Side-chain replacements in a nanobody against an Activator of Hsp90 ATPase 1 family protein

The target is an Activator of Hsp90 ATPase 1 family protein.

Target sequence: MSWSLERDDGTVTEWERSDGYATVRLRERADGGFVVRLDVMEQAVDESAYERERFDDGEAAAERAAAWRDAHDLDE

Starting nanobody, numbered sequentially along the chain: EVQLVESGGGLVQPGGSLTLSCAASGFTFSIYITAWYRQAPGKKRELVAGIPRKDIPKYADSVKGRFTISRDNAKNSVYLQMNSLRAEDTAVYYCAARVRDPYTDDPPRIYWGQGTLVTVSS

Structure prediction before any mutation:
């Protein structure tokens, strides 16, 4: 697996790709909702990819976080 | 508030060397990558080198083998060692940090230093 768990404090779960140039984060909001973030930093800062998606359901948020890790994984 | 201060720019002959420093203050736990950019007159700013928390540097092709980026966590500093300098390396060099707040969903913020001029000339 090209991702490692870098933070898990009960509210925020964050994975970092093994090269250090991409992160996926799942955060539980105070209102009980969830946000998943993708940040890919492989290029100049103005050429980075950044995406954010909100979910009501924690399982759906976890599935999105896993899907983004798979989609943005390093090539073999 | 994170502040970045560059130093070490100056006039140097072709083939010479120079070390740039980028000192971070206003300490934050959210700096995920620090990078050097440069901008020559009339050109767009371009990435020169970057170093993430995992210490796996990346370099622009134009500087590979000549420049080395490094980090000293004890000094909250990032360095760019520039060797075998060429006239085309003349530019203002900027330190940049990509910063995220772990407790909000805000987009990442980018902090820039003031820039330090490097002139490579006979």
């Amino acid at each position: 697996m090209s991702w490692s768990l870098e933070r898990d404090d009960g509210t925020v779960t964050e994975w970092e790709r093994s090269d250090g140039y991409a992160t996926v984060r799942l955060r539980e909001r105070a209102d009980g909702g969830f946000v998943v973030r993708l940040d890919v930093m492989e290029q100049a800062v103005d050429e980075s990819a950044y995406e954010r998606e909100r979910f009501d359901d924690g399982e759906a948020a976890a599935e999105r976080a896993a899907a983004w890790r798979d989609a943005h994984d390093l090539d073999e | 508030e994170v502040q970045l201060v560059e130093s070490g720019g100056g006039l140097v002959q072709p083939g010479g060397s120079l070390t740039l420093s980028c000192a971070a203050s206003g300490f934050t736990f959210s700096i995920y990558i620090t990078a050097w950019y440069r901008q020559a007159p009339g050109k767009k700013r371009e990435l020169v080198a970057g170093i993430p928390r995992k210490d796996i540097p990346k370099y622009a092709d134009s500087v590979k083998g000549r420049f080395t980026i490094s980090r000293d966590n004890a000094k909250n500093s990032v360095y760019l060692q520039m060797n075998s300098l060429r006239a085309e390396d003349t530019a203002v060099y900027y330190c940049a940090a990509r910063v995220r707040d772990p407790y909000t969903d805000d987009p990442p913020r980018i902090y820039w230093g003031q820039g330090t001029l490097v002139t490579v000339s006979s």

All structures and effects described here are computed predictions, and none rests on measurement.

The first variant carries Arg98Ser in the nanobody's CDR3, removing an arginine that forms a salt bridge with target Asp39, lies against Met41 and hydrogen-bonds to Ser48. The replacement is predicted to be neutral, so the starting design remains the current lead. Serine touches target Val45 instead, which suggests that this salt bridge is dispensable.

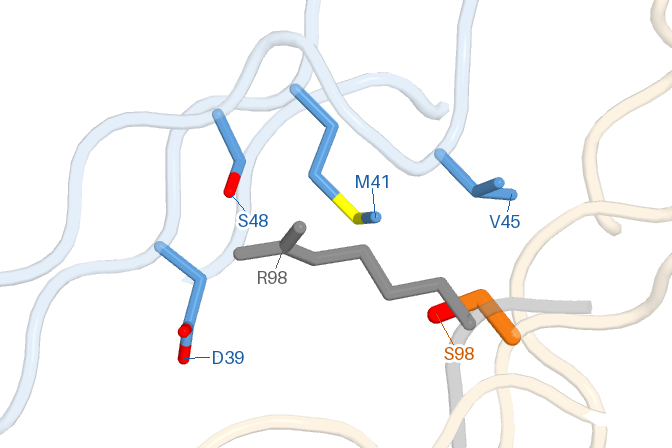
Arg98Ser, with the old side chain in gray, the new one in orange and target Asp39, Met41, Val45 and Ser48 in blue. Only one of the repeated predictions is pictured each time, with dashes for its possible hydrogen bonds; only those that persist from model to model count as bonds in the text.

In CDR2, Pro52Asn replaces a proline resting on target Gly20 and Tyr21. Predicted binding is essentially unchanged, and proline stays. Asparagine adds hydrogen bonds to the target backbone at Asp19 and Gly20, perhaps offset by contacts lost at nanobody Lys54 and Lys58.

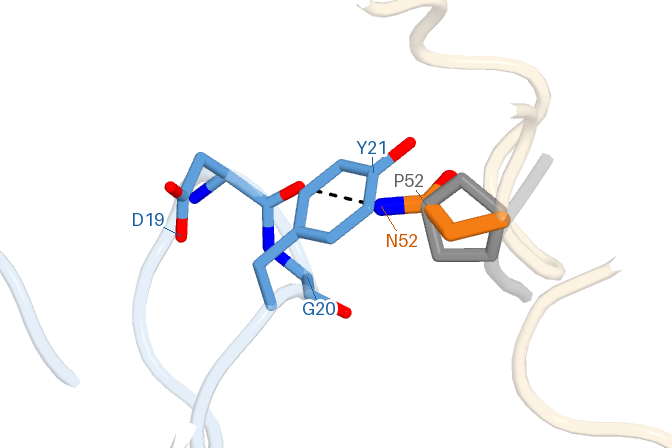
Pro52Asn beside target Asp19, Gly20 and Tyr21.

The next variant combines Ile51Trp and Asp105Asn. The isoleucine only grazes target Tyr21, whereas the aspartate pairs with target Arg25 and Arg27. The combination is predicted to diminish binding and is discarded. No reliable model of the complex emerges, so contacts cannot show whether added bulk or lost charge is responsible.

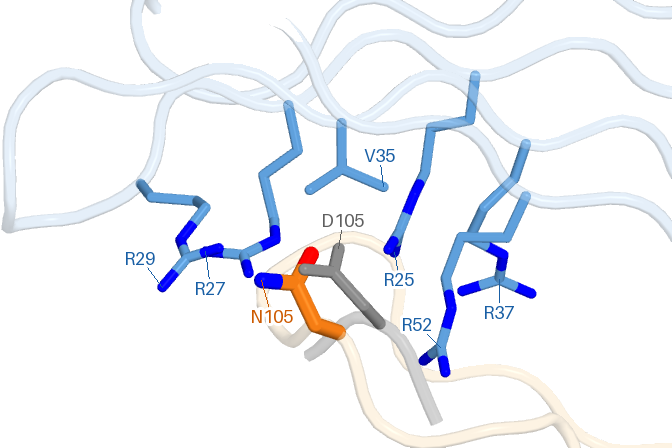
Asp105Asn overlaid on the earlier design's pose, near target Arg25, Arg27, Val35 and Arg52.

Pro52Ser returns to the proline against target Gly20 and Tyr21. This replacement is predicted to boost binding, and the variant becomes the current lead. Serine preserves that packing, hydrogen-bonds to the backbone of target Asp19 and gains a backbone hydrogen bond with Tyr21. Since asparagine also bonds to this loop without benefit, serine's smaller size probably matters alongside its polarity.

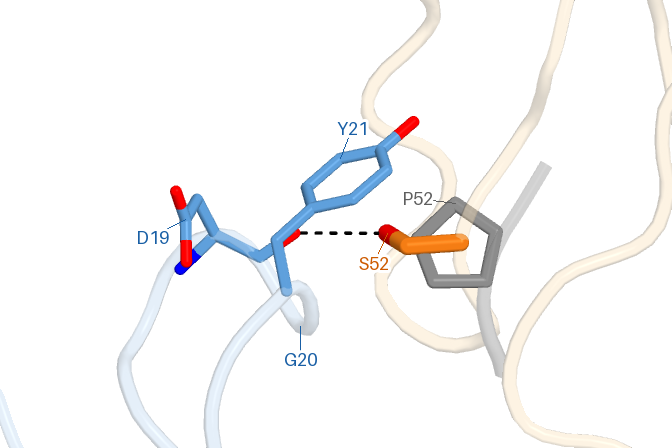
Pro52Ser beside target Asp19, Gly20 and Tyr21.

With Ser52 in place, Ile56Gln alters a residue that packs against target Asp19 and Tyr21. Its effect is predicted to be neutral, and isoleucine is retained. Glutamine loses the packing on target Tyr21 but keeps a backbone hydrogen bond to it and still touches Asp19, which apparently suffices.

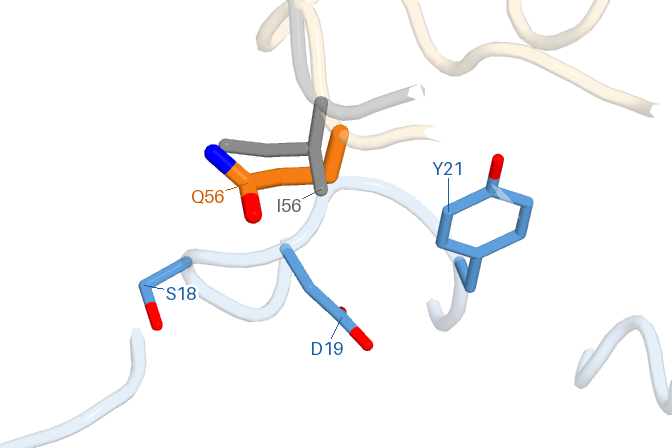
Ile56Gln with target Ser18, Asp19 and Tyr21.

Tyr32Lys, in CDR1, is paired with Lys54Gln. The tyrosine hydrogen-bonds to target Glu14, and the original lysine forms salt bridges with target Glu6 and Glu16. Binding is predicted to hold steady, and neither replacement is kept. Lys32 scarcely reaches the target, while Gln54 hydrogen-bonds to target Glu16. A salt bridge regained between nanobody Arg100 and target Glu14 may cushion the losses.

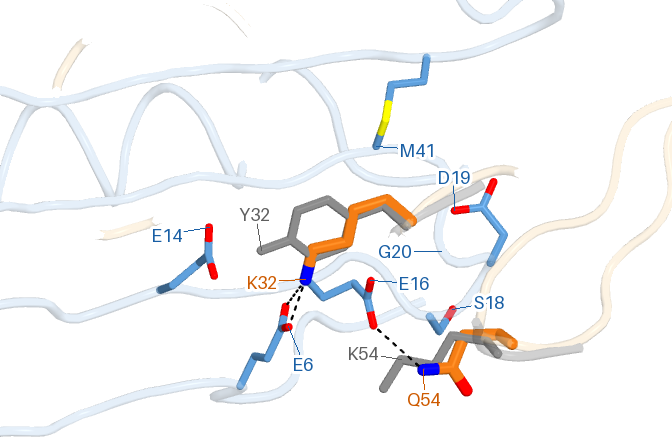
Tyr32Lys and Lys54Gln near target Glu6, Glu14, Glu16 and Asp19.

Asp105Tyr puts an aromatic ring in place of the carboxylate that pairs with target Arg25 and Arg27. The change is predicted to be neutral and is not adopted. Tyrosine lies against target Val35 and Arg52, so packing may be able to stand in for charge pairing here.

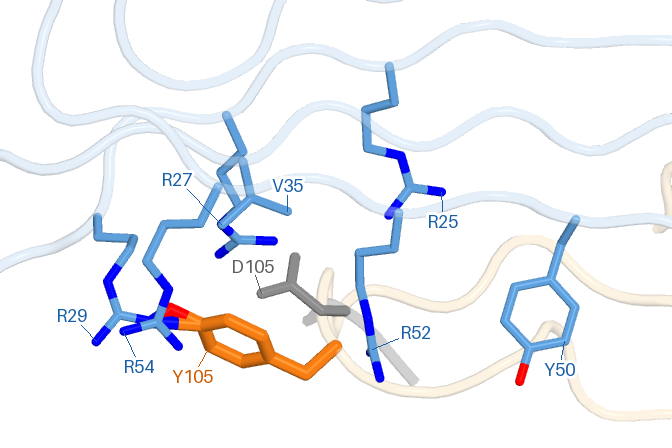
Asp105Tyr among target Arg25, Arg27, Val35 and Arg52.

Arg100Lys and Tyr103Asp both fall in CDR3. The arginine bonds to target Thr23 and Asp39 but sits near the positive charge of Arg37; the tyrosine hydrogen-bonds to target Arg7 and Asp9 and touches Val12. Together the replacements are predicted to be beneficial, and both enter the current lead. Lys100 keeps the bonds to target Thr23 and Asp39 without crowding Arg37 in this model, and Asp103 forms a salt bridge with target Arg7. Better charge matching is a plausible reason, although neither replacement can be credited alone.

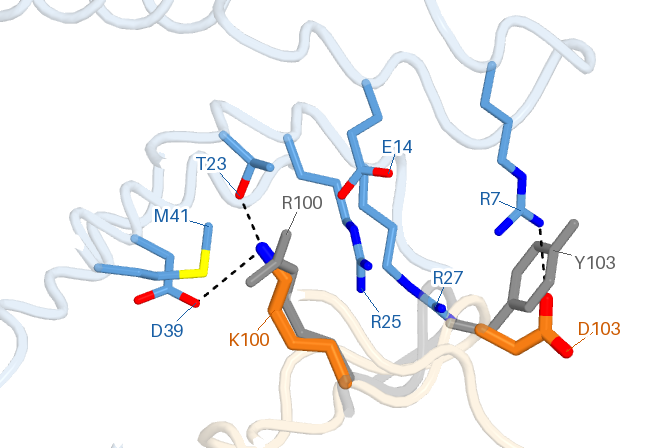
Arg100Lys and Tyr103Asp with target Arg7, Thr23 and Asp39.

Arg98Phe and Ile110Asn alter two residues that touch target Val45, the arginine also engaging Asp39 and Met41. This variant is predicted to be neutral, leaving the current lead in place. Phe98 rests on target Met41, Val45 and Ser48, and Asn110 adds a hydrogen bond to target Asp46. These contacts may balance the lost salt bridge.

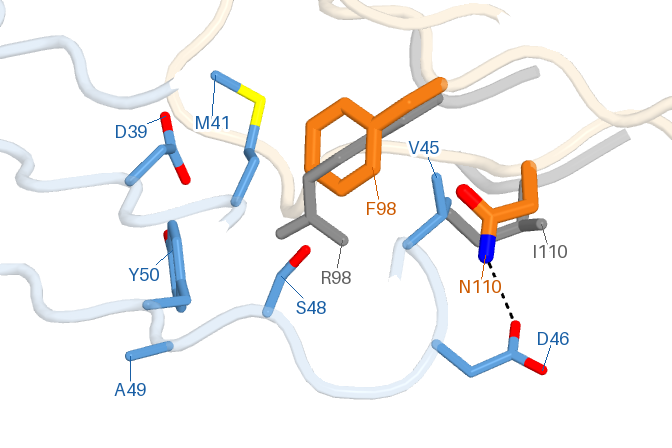
Arg98Phe and Ile110Asn with target Met41, Val45, Asp46 and Ser48.

Ser52Tyr and Asp103Trp replace the serine bonded to the target's Asp19 to Tyr21 loop and the aspartate paired with target Arg7. The pair is predicted to be strongly deleterious and is rejected. The complex cannot be modelled with confidence. Tyrosine may be too large for the serine's site, but the tryptophan could also be responsible.

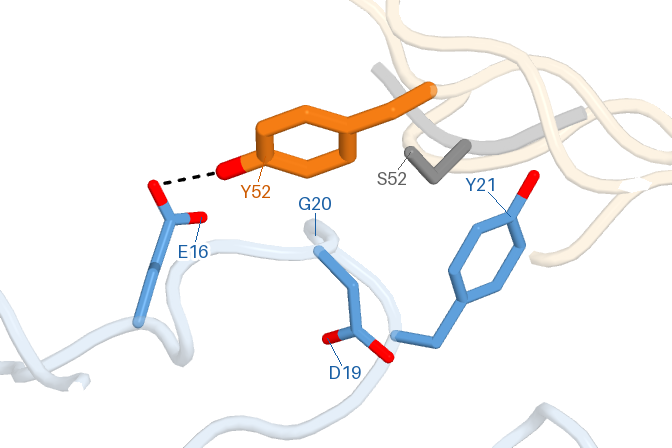
Ser52Tyr with target Glu16, Asp19, Gly20 and Tyr21.

Tyr32Met accompanies Arg98Leu. In the current lead the tyrosine contacts target Glu14, Thr23 and Met41, and the arginine contacts target Asp39, Met41 and Val45. No appreciable change in binding is predicted, and the variant is set aside. Both new side chains settle against target Met41, suggesting that nonpolar contact with this methionine is an adequate substitute.

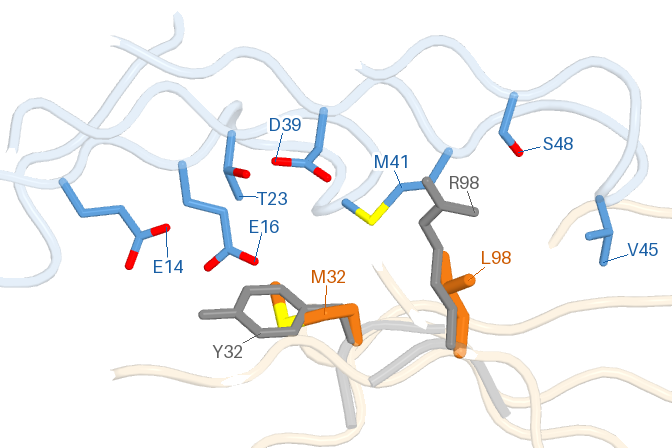
Tyr32Met and Arg98Leu around target Glu14, Thr23, Asp39 and Met41.

Tyr32Ile changes the same tyrosine, while Lys54Glu reverses the charge of a residue paired with target Glu6. These replacements are predicted to diminish binding and are dropped. Ile32 retains only target Met41, Glu54 lies close to target Glu16, and nanobody Lys100 loses its bonds to target Thr23 and Asp39. Repulsion between the glutamates is a likely contributor, though it is not tested separately.

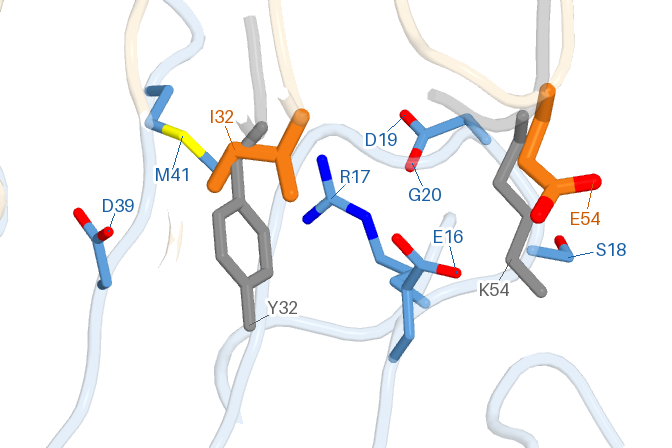
Tyr32Ile and Lys54Glu near target Glu16, Asp19, Gly20 and Met41.

Another variant joins Tyr32Asp to Lys58Asn, replacing the tyrosine bonded to target Glu14 and a lysine that rests on target Tyr21 near Arg17. It is predicted to be deleterious, and the current lead stands. Asn58 hydrogen-bonds to target Tyr21, but nanobody Gly50 and Ser52 lose their backbone bonds to that residue. Asp32 also brings negative charge close to target Asp39, and either effect could account for the decline.

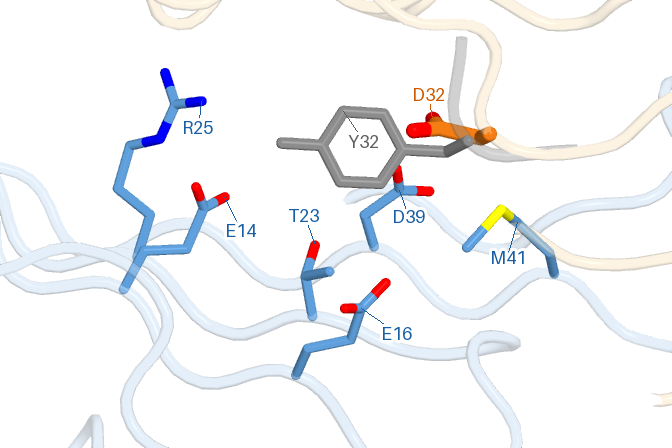
Tyr32Asp with target Glu14, Thr23, Asp39 and Met41.

Lys54Asn and Pro102Ile replace a lysine contacting target Glu6, Glu16, Asp19 and Gly20 and a proline with a backbone hydrogen bond to target Arg7. The combination is predicted to diminish binding, so neither is carried forward. Asn54 keeps none of the lysine's contacts and bonds to the backbone of target Ser18. Ile102 makes backbone bonds with target Arg7 and Arg27, but neighbouring Asp103 loses its salt bridge. The cost may therefore arise in either nanobody loop.

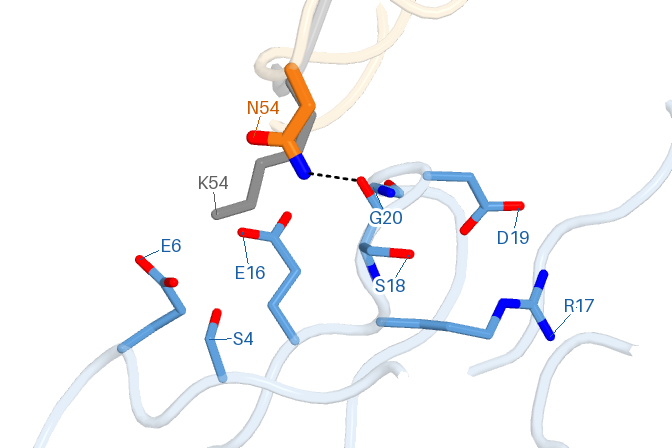
Lys54Asn with target Glu6, Glu16, Ser18 and Asp19.

Ser52Asn is combined with Asp106Glu. The serine sits against the target's Asp19 to Tyr21 loop, and the aspartate has a backbone hydrogen bond with target Arg37. This variant is predicted to diminish binding sharply and is discarded. Asn52 still bonds to the loop, but Glu106 makes only glancing contact, and nanobody Tyr32 loses target Glu14 and Thr23. Asparagine earlier only matched proline, so forfeiting serine's advantage probably explains part of the loss.

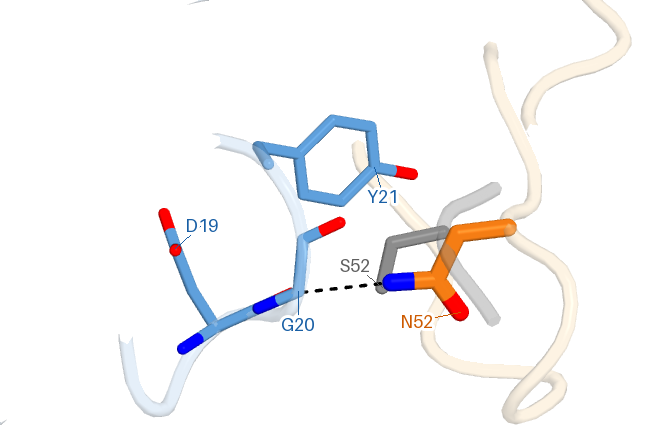
Ser52Asn beside target Asp19, Gly20 and Tyr21.

Tyr32Val and Ile56Ala shorten the side chain that contacts target Glu14, Thr23 and Met41 and the one that lies on target Asp19 and Tyr21. The predicted effect is deleterious, and both original residues stay. Val32 hardly meets the target, Ala56 no longer packs against target Tyr21, and salt bridges to target Asp39 and Arg7 disappear elsewhere. The smaller residues may leave the interface too loosely filled.

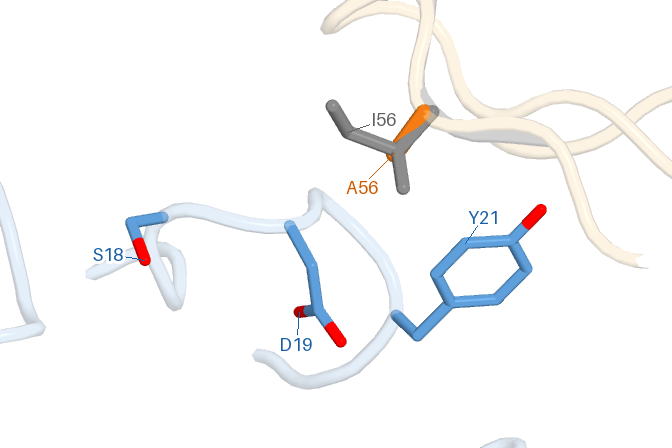
Ile56Ala with target Ser18, Asp19 and Tyr21.

Gly50Asp adds a side chain where glycine makes only a backbone hydrogen bond with target Tyr21, and Arg98Tyr replaces the arginine contacting target Asp39, Met41 and Val45. The pair is predicted to boost binding and joins the current lead. Asp50 adds packing and a further hydrogen bond to target Tyr21, while Tyr98 hydrogen-bonds to target Asp39 and lies against Met41 and Ser48. Tyrosine may suit this mixed surface by offering both a ring and a hydroxyl, but its contribution cannot be separated from that of Asp50.

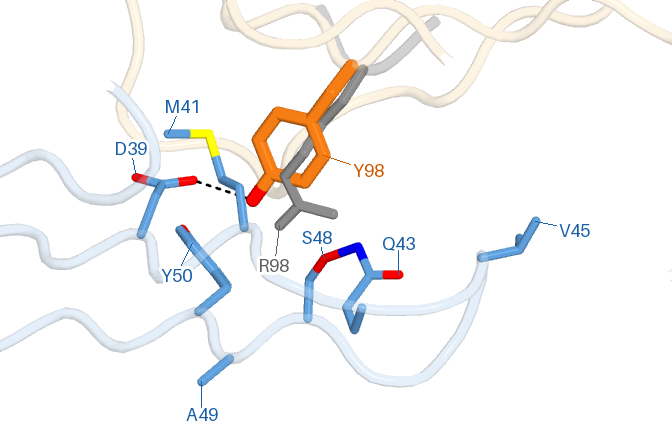
Arg98Tyr with target Asp39, Met41, Val45 and Ser48.

This variant is the best design overall. It carries Gly50Asp, Pro52Ser, Arg98Tyr, Arg100Lys and Tyr103Asp, which together are predicted to boost binding greatly over the starting nanobody, with a confidently modelled interface.

Final sequence: EVQLVESGGGLVQPGGSLTLSCAASGFTFSIYITAWYRQAPGKKRELVADISRKDIPKYADSVKGRFTISRDNAKNSVYLQMNSLRAEDTAVYYCAAYVKDPDTDDPPRIYWGQGTLVTVSS

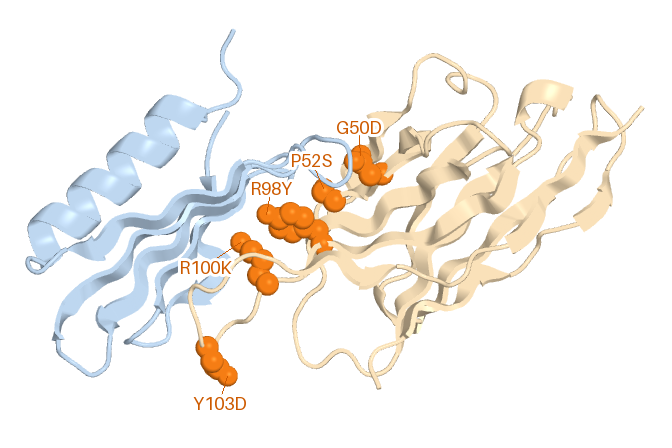
The final complex, with the target in pale blue, the nanobody in pale orange and the side chains that differ from the start as orange spheres.

The predictions favor a binder that fits closely around the target's Asp19 to Tyr21 loop. Nanobody Ile33, Asp50, Ile56 and Lys58 surround target Tyr21, and position 52 does best with a small hydrogen-bonding side chain: serine there is the only replacement predicted to help in isolation. The target's acidic Glu6, Glu14, Glu16 and Asp39 are met by positive charges at nanobody Arg53, Lys54 and Lys100. Tyrosines at binder positions 32 and 98 combine hydrogen bonds to these acids with packing on target Met41, although both sites tolerate some alternatives.

Elsewhere, nanobody Tyr37 and Trp112 cover target Val45, and Pro107 and Pro108 rest on target Tyr50, contacts that no replacement tests directly. CDR3 also makes backbone hydrogen bonds with the target's arginines. Individual salt bridges there seem less important, since binder position 105 accepts tyrosine and the Asp103 bridge is absent from the final model. On the evidence of paired replacements only, the predictions favor avoiding bulky aromatics at binder positions 51 and 52, negative charge at 32 and 54, short side chains that give up contacts at 32, 54 and 56, and changes at 106 that break its backbone bond to target Arg37.